How can a small helical protein hold a surface where oily and aromatic side chains lie beside acidic ones? That is the problem posed by this site on the ribosomal silencing factor RsfS from Myxococcota, which spans strands, loops and helices. All structures and outcomes here come from computation, not from experiment.

The target sequence: MANQAEGARLKTESSSPSSQTPVVGRELALKIAEAALEKKATRIEIIDVRDKVDYTDYVVVMSGRSDRQVAAIAGGVEEDLKHKYGARCSGVEGLPQGNWVLLDFGDVVVHIFHQDTRGYYDLEALWLDADRVEFEGQQANEGFVFP

The starting binder: MTEEELFEKYKKLLKEMVNYAGVSAKEVETGGKLLITLKEVIYKKILKETGDEELATKLIERIMPEIEEYIRSQ

Here is the predicted structure of the unmutated complex.
């Protein structure tokens, strides 16, 4: 006779009394990209790194047009994710310079670059063979086109 | 390029990248992910230039303590 422990069932499925399932993993990355689009970030990519690194599951890379916009995107994404989903950002790096800001959400690490800085570091090259996650709003000219 | 020439080249490059990104002593002490990412970037650049995993590993392991000390001295 298989004996089902209630504790094991609860560990595999959220049943939070607050009626909110934590946003984690891939869905968290999608919500971050959505917030970034609202803040006018460009060249947003979601990269599945679960089999590439051991410190996070997804990386979201994006650009802003100035160091001030990079800082504003970082603050806006952090506030939006906290306000809408209770998602905690456990670390913020790269301020006040604003050339490259990192937000650490645990399951997702966000990289926000000044547009002129992004090619200098070329982080996407680290994960060329990793899967990209498609998301709403991605189809604009951002992904295809202009040199 | 000799091993010592590669060491100086990539140490200089990583120092420039760290300064430009604004990596702080706090991030060194806490294991910040900006610096970890930069370590990976430099390792991959050395590997691409040399084709030699053992050499790339040796060089990055020699470089990192010096960069961490440099950052702390800021």
């Amino acid at each position: 006779m298989a004996n089902q422990a209630e504790g094991a069932r609860l560990k595999t499925e959220s049943s939070s009394p607050s009626s909110q399932t934590p946003v984690v993993g891939r869905e968290l990355a999608l919500k971050i990209a959505e917030a970034a689009l609202e803040k006018k970030a460009t060249r947003i990519e979601i990269i599945d790194v679960r089999d590439k690194v051991d410190y996070t599951d997804y990386v979201v890379v994006m650009s802003g047009r100035s160091d001030r916009q990079v800082a504003a995107i970082a603050g806006g994404v952090e506030e939006d994710l906290k306000h809408k989903y209770g998602a905690r950002c456990s670390g913020v790096e790269g301020l006040p310079q604003g050339n490259w800001v990192l937000l650490d959400f645990g399951d997702v690490v966000v990289h926000i670059f000044h547009q002129d800085t992004r090619g200098y570091y070329d982080l996407e090259a680290l994960w060329l063979d990793a899967d990209r996650v498609e998301f709403e709003g991605q189809q604009a000219n951002e992904g295809f086109v202009f040199p | 390029m000799t091993e010592e020439e590669l060491f100086e080249k990539y140490k200089k490059l990583l120092k420039e990248m760290v300064n430009y990104a604004g990596v702080s002593a706090k991030e060194v002490e806490t294991g910040g992910k900006l610096l970890i990412t930069l370590k990976e970037v430099i390792y991959k650049k050395i590997l691409k230039e040399t084709g030699d995993e053992e050499l790339a590993t040796k060089l990055i392991e020699r470089i990192m303590p010096e960069i961490e000390e440099y950052i702390r001295s800021q």

Each candidate is made from the incumbent, the best design so far, and compared with it. Three-letter names denote target residues unless marked as the binder's, and every swap is in the binder.

Is binding better after swapping glycine 32 to histidine, at a second-helix position that only grazes Glu93? No, it is predicted to be worse. Histidine also just grazes Glu93, so the contacts leave the loss unexplained.

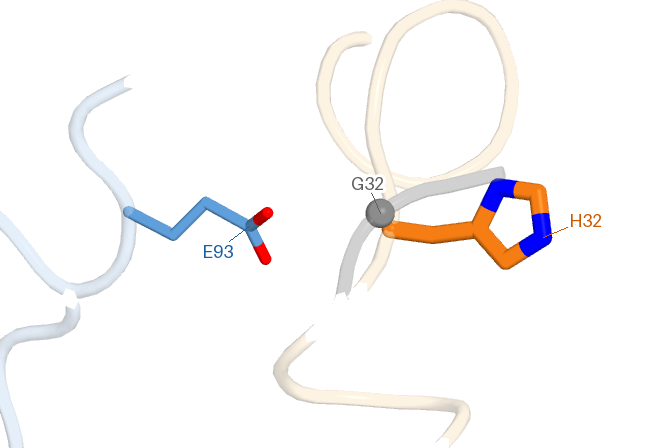
Glycine 32 to histidine near Glu93, with the old side chain gray, the new one orange and target residues blue. Only one of the repeated predictions is pictured each time, with dashes for its possible hydrogen bonds; the description keeps to bonds found in a majority of the models.

Could swapping glutamate 27 to lysine, in a loop where the acid rests against the like-charged Glu93, cost the binder some grip? No, the modelled grip stays about as before. Lysine touches Glu93 without forming a salt bridge, which suggests that charge here matters little.

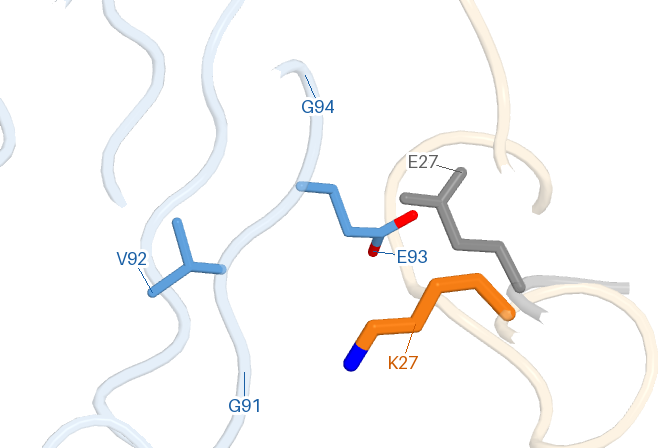
Glutamate 27 to lysine, with Gly91, Val92, Glu93 and Gly94.

Lysine 33, in the second helix, lies against Tyr55, Leu102 and Asp104 and forms a salt bridge with the last. Does binding go down on swapping lysine 33 to aspartate? Yes, predicted binding falls steeply. The bridge and the Tyr55 contact vanish, and a negative charge now sits near Glu93 and Asp104, probably turning attraction into repulsion.

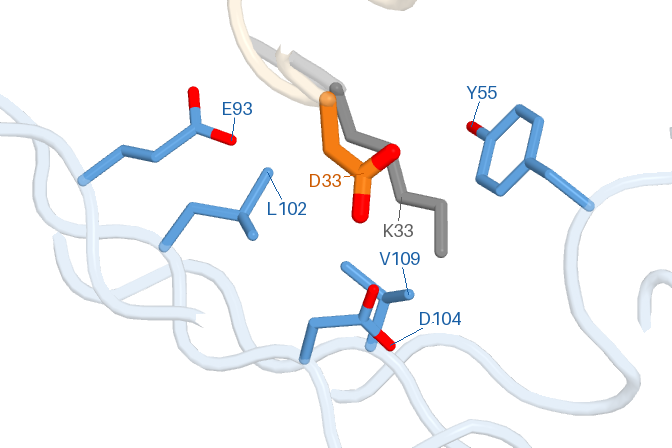
Lysine 33 to aspartate, with Tyr55, Glu93, Leu102 and Asp104.

Is binding better after swapping glutamate 40 to leucine, where the second helix meets Leu126? Better, yes, by prediction, and this candidate becomes the incumbent. Leucine reaches both Leu126 and Tyr55, and the binder's Lys33 gains a hydrogen bond to the Tyr55 backbone. An oily side chain likely suits these neighbours better than an acid does.

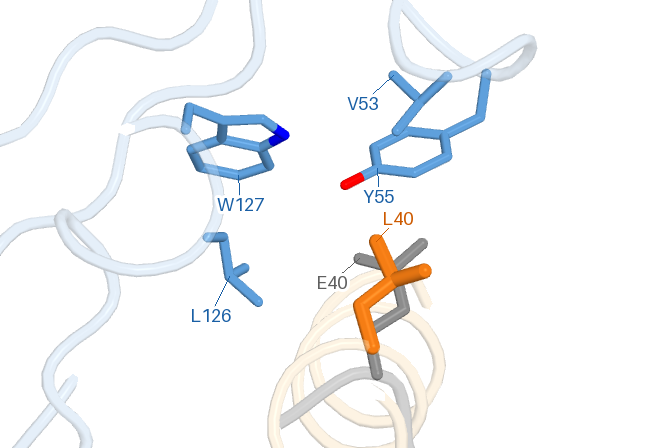
Glutamate 40 to leucine, with Val53, Tyr55, Leu126 and Trp127.

Lysine 33 bonds to Asp104 and Tyr55, while leucine 34 rests on Glu93 and Trp100. Could swapping lysine 33 to tyrosine and leucine 34 to aspartate loosen the grip? Yes, the computed grip loosens greatly. Tyrosine touches Leu102, Asp104 and Val109 but loses both of those bonds, and aspartate puts a like charge beside Glu93. Either change could be responsible.

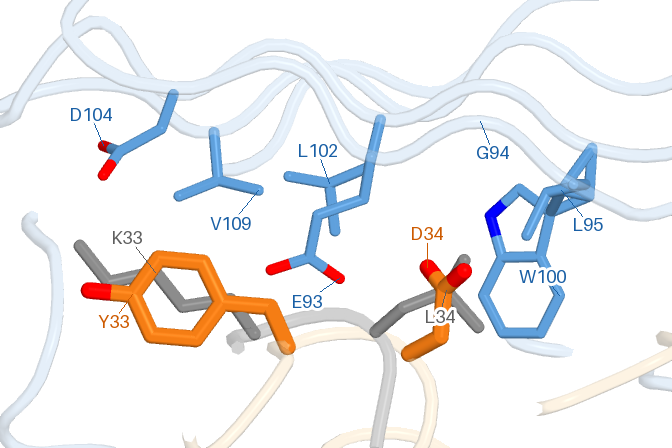
Lysine 33 to tyrosine and leucine 34 to aspartate, with Glu93, Trp100, Leu102 and Asp104.

Does binding drop on swapping leucine 13 to proline, at a first-helix position that brushes Tyr120? No, predicted binding stays about level. Proline has no lasting target contact, and the binder's Met17 loses its backbone hydrogen bond to Tyr121. Proline usually strains a helix, but any cost here is not evident.

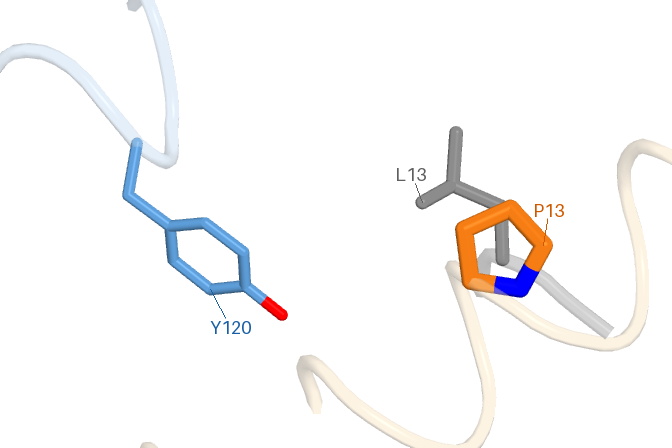
Leucine 13 to proline, with Tyr120.

Leucine 13 brushes Tyr120, and alanine 21, further along that helix, hydrogen-bonds through its backbone to Tyr121. Is binding better after swapping leucine 13 to threonine and alanine 21 to tyrosine? No, it is predicted to be far worse. Threonine still skims Tyr120, and the new ring meets Trp100 and Tyr121, but the binder's positions 17, 20 and 21 lose backbone hydrogen bonds. The ring may be displacing the helix, though this pair cannot separate the two swaps.

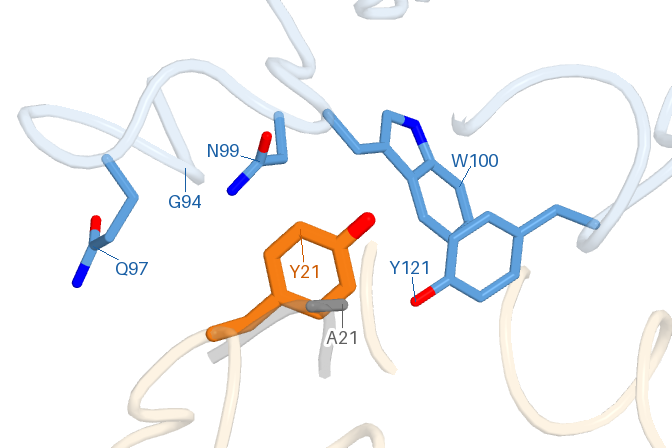
Alanine 21 to tyrosine, with Gly94, Gln97, Asn99, Trp100 and Tyr121.

Tyrosine 20 lies against Thr117, Tyr120 and Tyr121 and hydrogen-bonds to Thr117 and, through its backbone, Asn99; valine 41 touches Leu126. Could swapping tyrosine 20 to leucine and valine 41 to isoleucine cost some grip? No, the modelled grip tightens, and both swaps enter the incumbent. Leucine gives up Thr117 but keeps the other partners, while isoleucine adds Trp100. A closer hydrophobic fit is plausible, but neither swap can be credited alone.

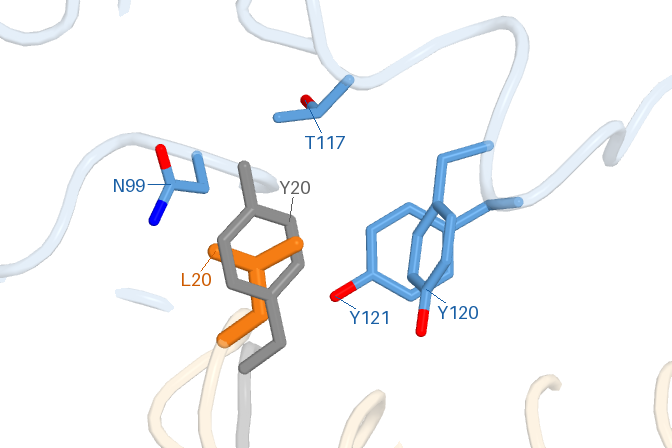
Tyrosine 20 to leucine, with Asn99, Thr117, Tyr120 and Tyr121.

Does binding fall on swapping threonine 30 to serine, where the second helix has no lasting contact with the target? No, computed binding holds roughly level. Serine makes none either, so the missing methyl group probably has little to do.

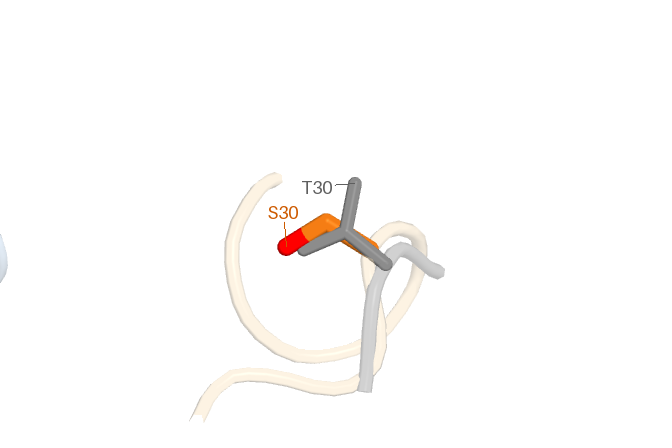
Threonine 30 to serine, with no target residue close enough to draw.

Is binding better after swapping methionine 17 to isoleucine, where the first helix leans on Tyr120 and Tyr121 and its backbone bonds to the latter? No, the prediction is worse. Isoleucine touches both rings, but the binder's positions 17, 20 and 21 lose backbone hydrogen bonds, and contacts gained elsewhere do not compensate. A side chain branched near the backbone may seat the helix less well than flexible methionine.

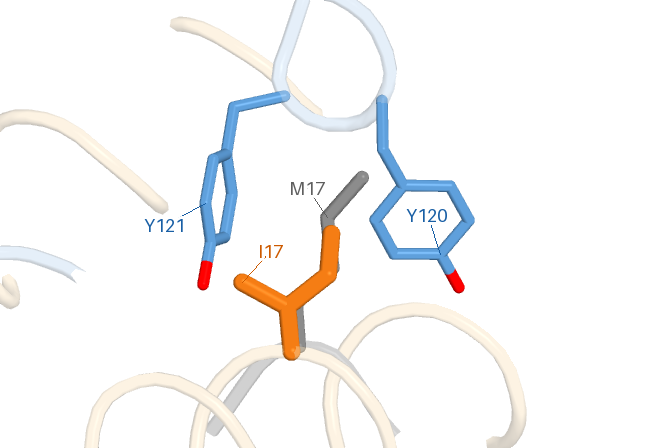
Methionine 17 to isoleucine, with Tyr120 and Tyr121.

Could swapping glycine 31 to leucine, at a second-helix position with no steady partner, weaken the grip? No, the predicted grip tightens, making this the incumbent. Leucine itself only skims Glu93, but the binder's Ser24 now hydrogen-bonds to that acid, its Glu27 leaves it, and its Leu13 settles against Tyr120. The benefit looks indirect: leucine favors a helix more than glycine does and may reposition the adjoining loop.

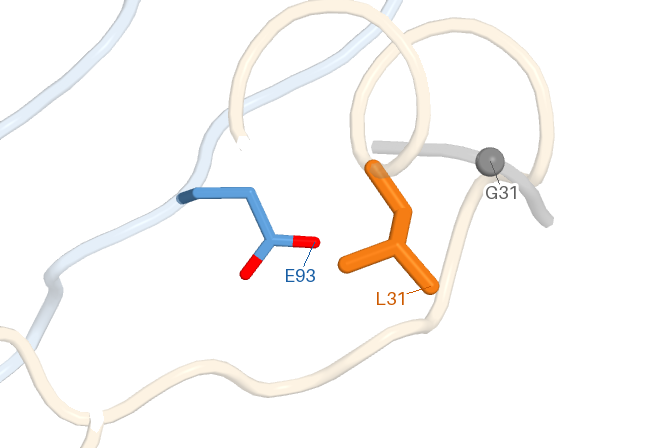
Glycine 31 to leucine, with Glu93.

Does binding go down on swapping leucine 34 to isoleucine, amid Glu93, Trp100 and Leu102? Yes, modelled binding declines. Isoleucine keeps all three partners, yet the binder's Ala25 and Thr37 lose hydrogen bonds to Glu93 and Tyr55. Its different branching may shift the helix, suggesting that shape matters here as well as oiliness.

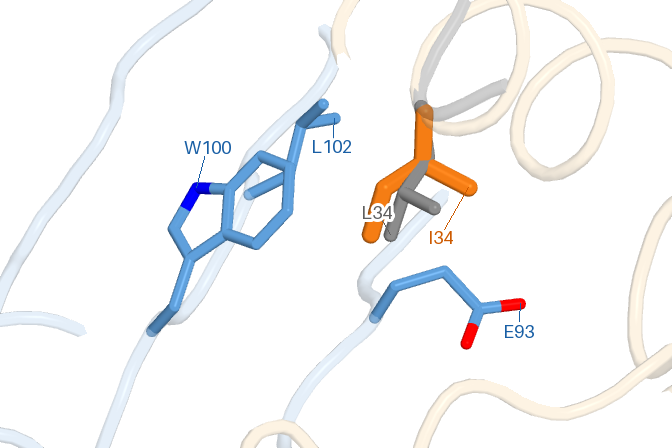
Leucine 34 to isoleucine, with Glu93, Trp100 and Leu102.

In this incumbent, threonine 30 touches Gly91 and Val92 and hydrogen-bonds to Asp104. Is binding better after swapping threonine 30 to alanine? Not better; the prediction is about unchanged. Alanine retains only Gly91, while the binder's Ala21 regains a backbone bond to Tyr121. Threonine's contacts seem dispensable or offset elsewhere.

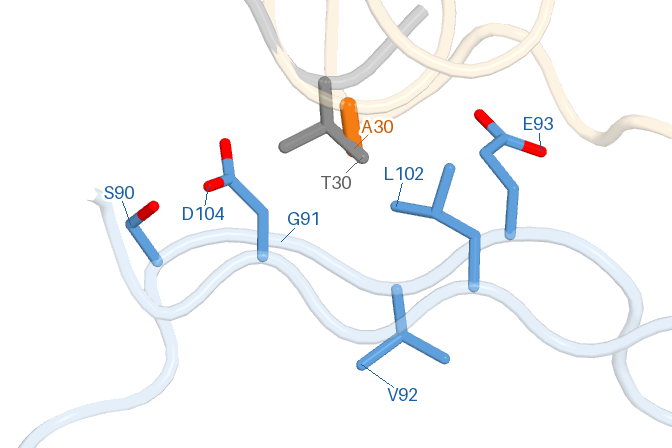
Threonine 30 to alanine, with Gly91, Val92 and Asp104.

Could swapping isoleucine 36 to aspartate, where the second helix touches Tyr55, cost some grip? No, the computed grip stays much as before. Aspartate keeps the contact, perhaps from an edge where its charge can remain in water.

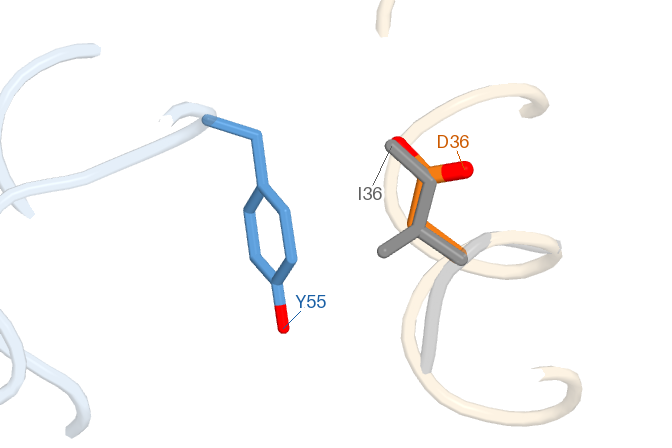
Isoleucine 36 to aspartate, with Tyr55.

Does binding drop on swapping glutamate 27 to glutamine, now that this loop residue merely grazes Ser90? No, predicted binding stays about level. Glutamine lightly brushes Ser90, Gly91 and Glu93, again suggesting a position indifferent to charge.

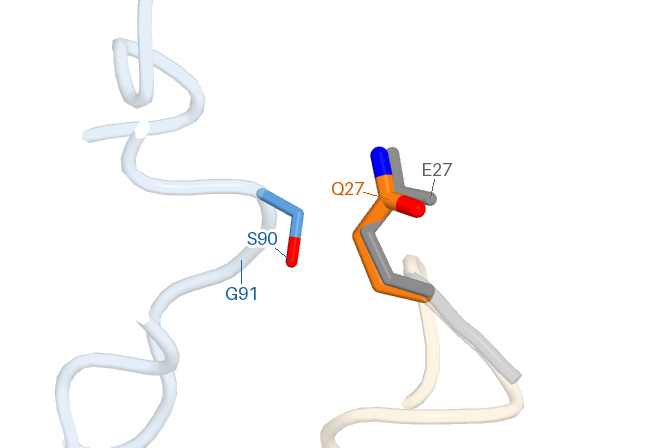
Glutamate 27 to glutamine, with Ser90 and Gly91.

Alanine 21 now lightly touches Gly94, Gln97, Trp100 and Tyr121. Is binding better after swapping alanine 21 to tyrosine alone? No, it is predicted to be far worse. The ring meets Glu93, Gly94 and Trp100 and bonds to the Glu93 backbone, but the binder's Ala25 loses its bond to Glu93 and its Leu38 leaves Tyr121. Both candidates with this tyrosine fare badly, so the space probably cannot accommodate it without disturbing its neighbours.

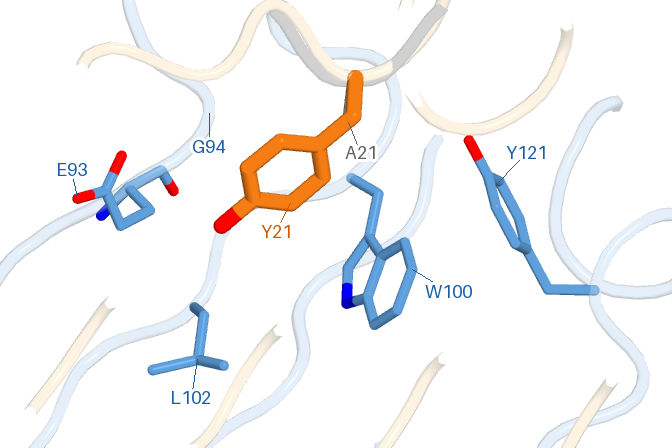
Alanine 21 to tyrosine, with Glu93, Gly94, Trp100 and Tyr121.

Leucine 20 rests on Asn99, Thr117, Tyr120 and Tyr121, while lysine 33 bonds to Tyr55 and Asp104. Could swapping leucine 20 to glutamine and lysine 33 to arginine loosen the grip? Yes, the modelled grip loosens. Arginine preserves lysine's contacts, whereas glutamine loses Thr117 and Tyr121. That makes the polar glutamine a suspect, but the second helix also loses contacts, so arginine may contribute.

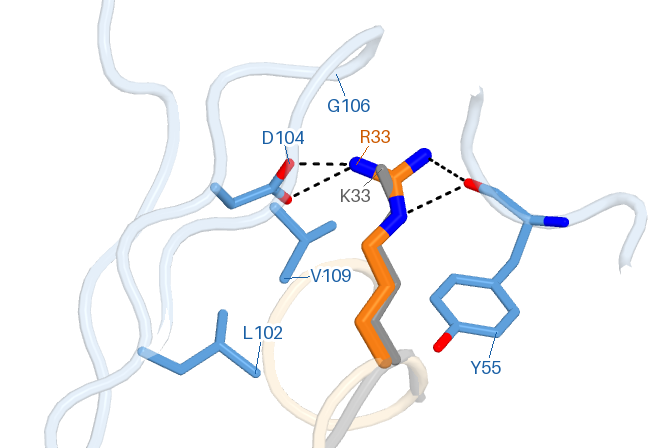
Lysine 33 to arginine, with Tyr55, Leu102 and Asp104.

Glutamate 27 grazes Ser90, and lysine 44, in the second helix, touches Ala125 and Leu126. Does binding fall on swapping glutamate 27 to glutamine and lysine 44 to histidine? No, computed binding stays about level. Glutamine again makes only glancing contacts, and histidine keeps Leu126 but not Ala125, which seems a minor loss.

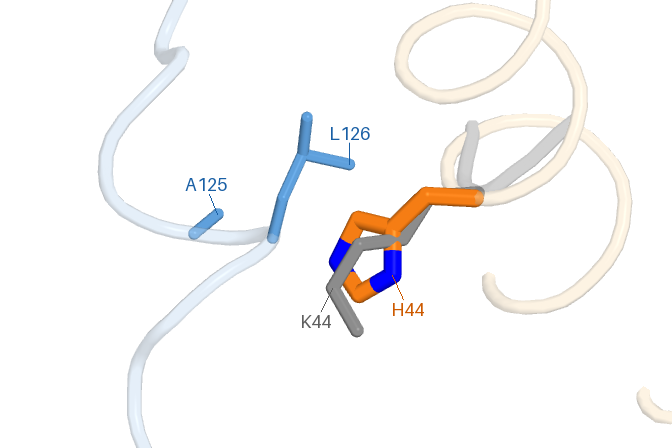
Lysine 44 to histidine, with Ala125 and Leu126.

The best design therefore carries glutamate 40 to leucine, tyrosine 20 to leucine, valine 41 to isoleucine and glycine 31 to leucine. Its interface is modelled with confidence, and it is predicted to bind far better than the start.

Its sequence: MTEEELFEKYKKLLKEMVNLAGVSAKEVETLGKLLITLKLIIYKKILKETGDEELATKLIERIMPEIEEYIRSQ

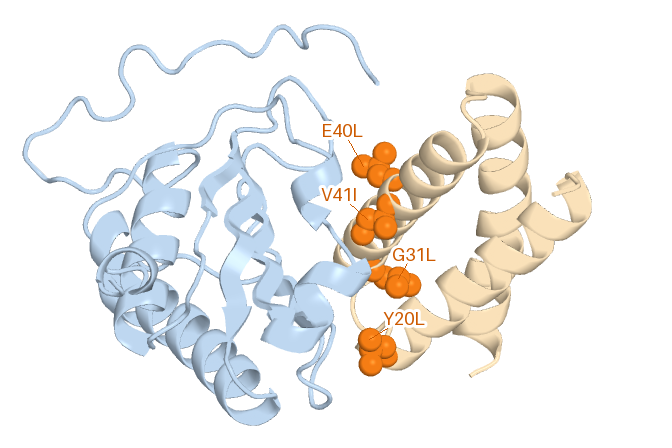
The final complex, with the target pale blue, the binder pale orange and side chains that differ from the start as orange spheres.

What does this target want? The predictions favor hydrophobic side chains against its aromatic and oily patch: the binder's Met17 and Leu20 on Tyr120 and Tyr121, its Leu34 and Leu38 on Trp100, and its Leu40 and Ile41 on Leu126, with Leu20 and Ile41 supported only as a pair. At the acidic patch they favor a positive charge at binder position 33, facing Asp104, and leucine at 31, with the preceding loop hydrogen-bonding to Glu93. Binder positions 13, 27, 30, 36 and 44 tolerate the swaps tried. The predictions argue against an acid at 33, a bulky ring in place of the small alanine at 21, isoleucine at 17 or 34, and histidine at 32.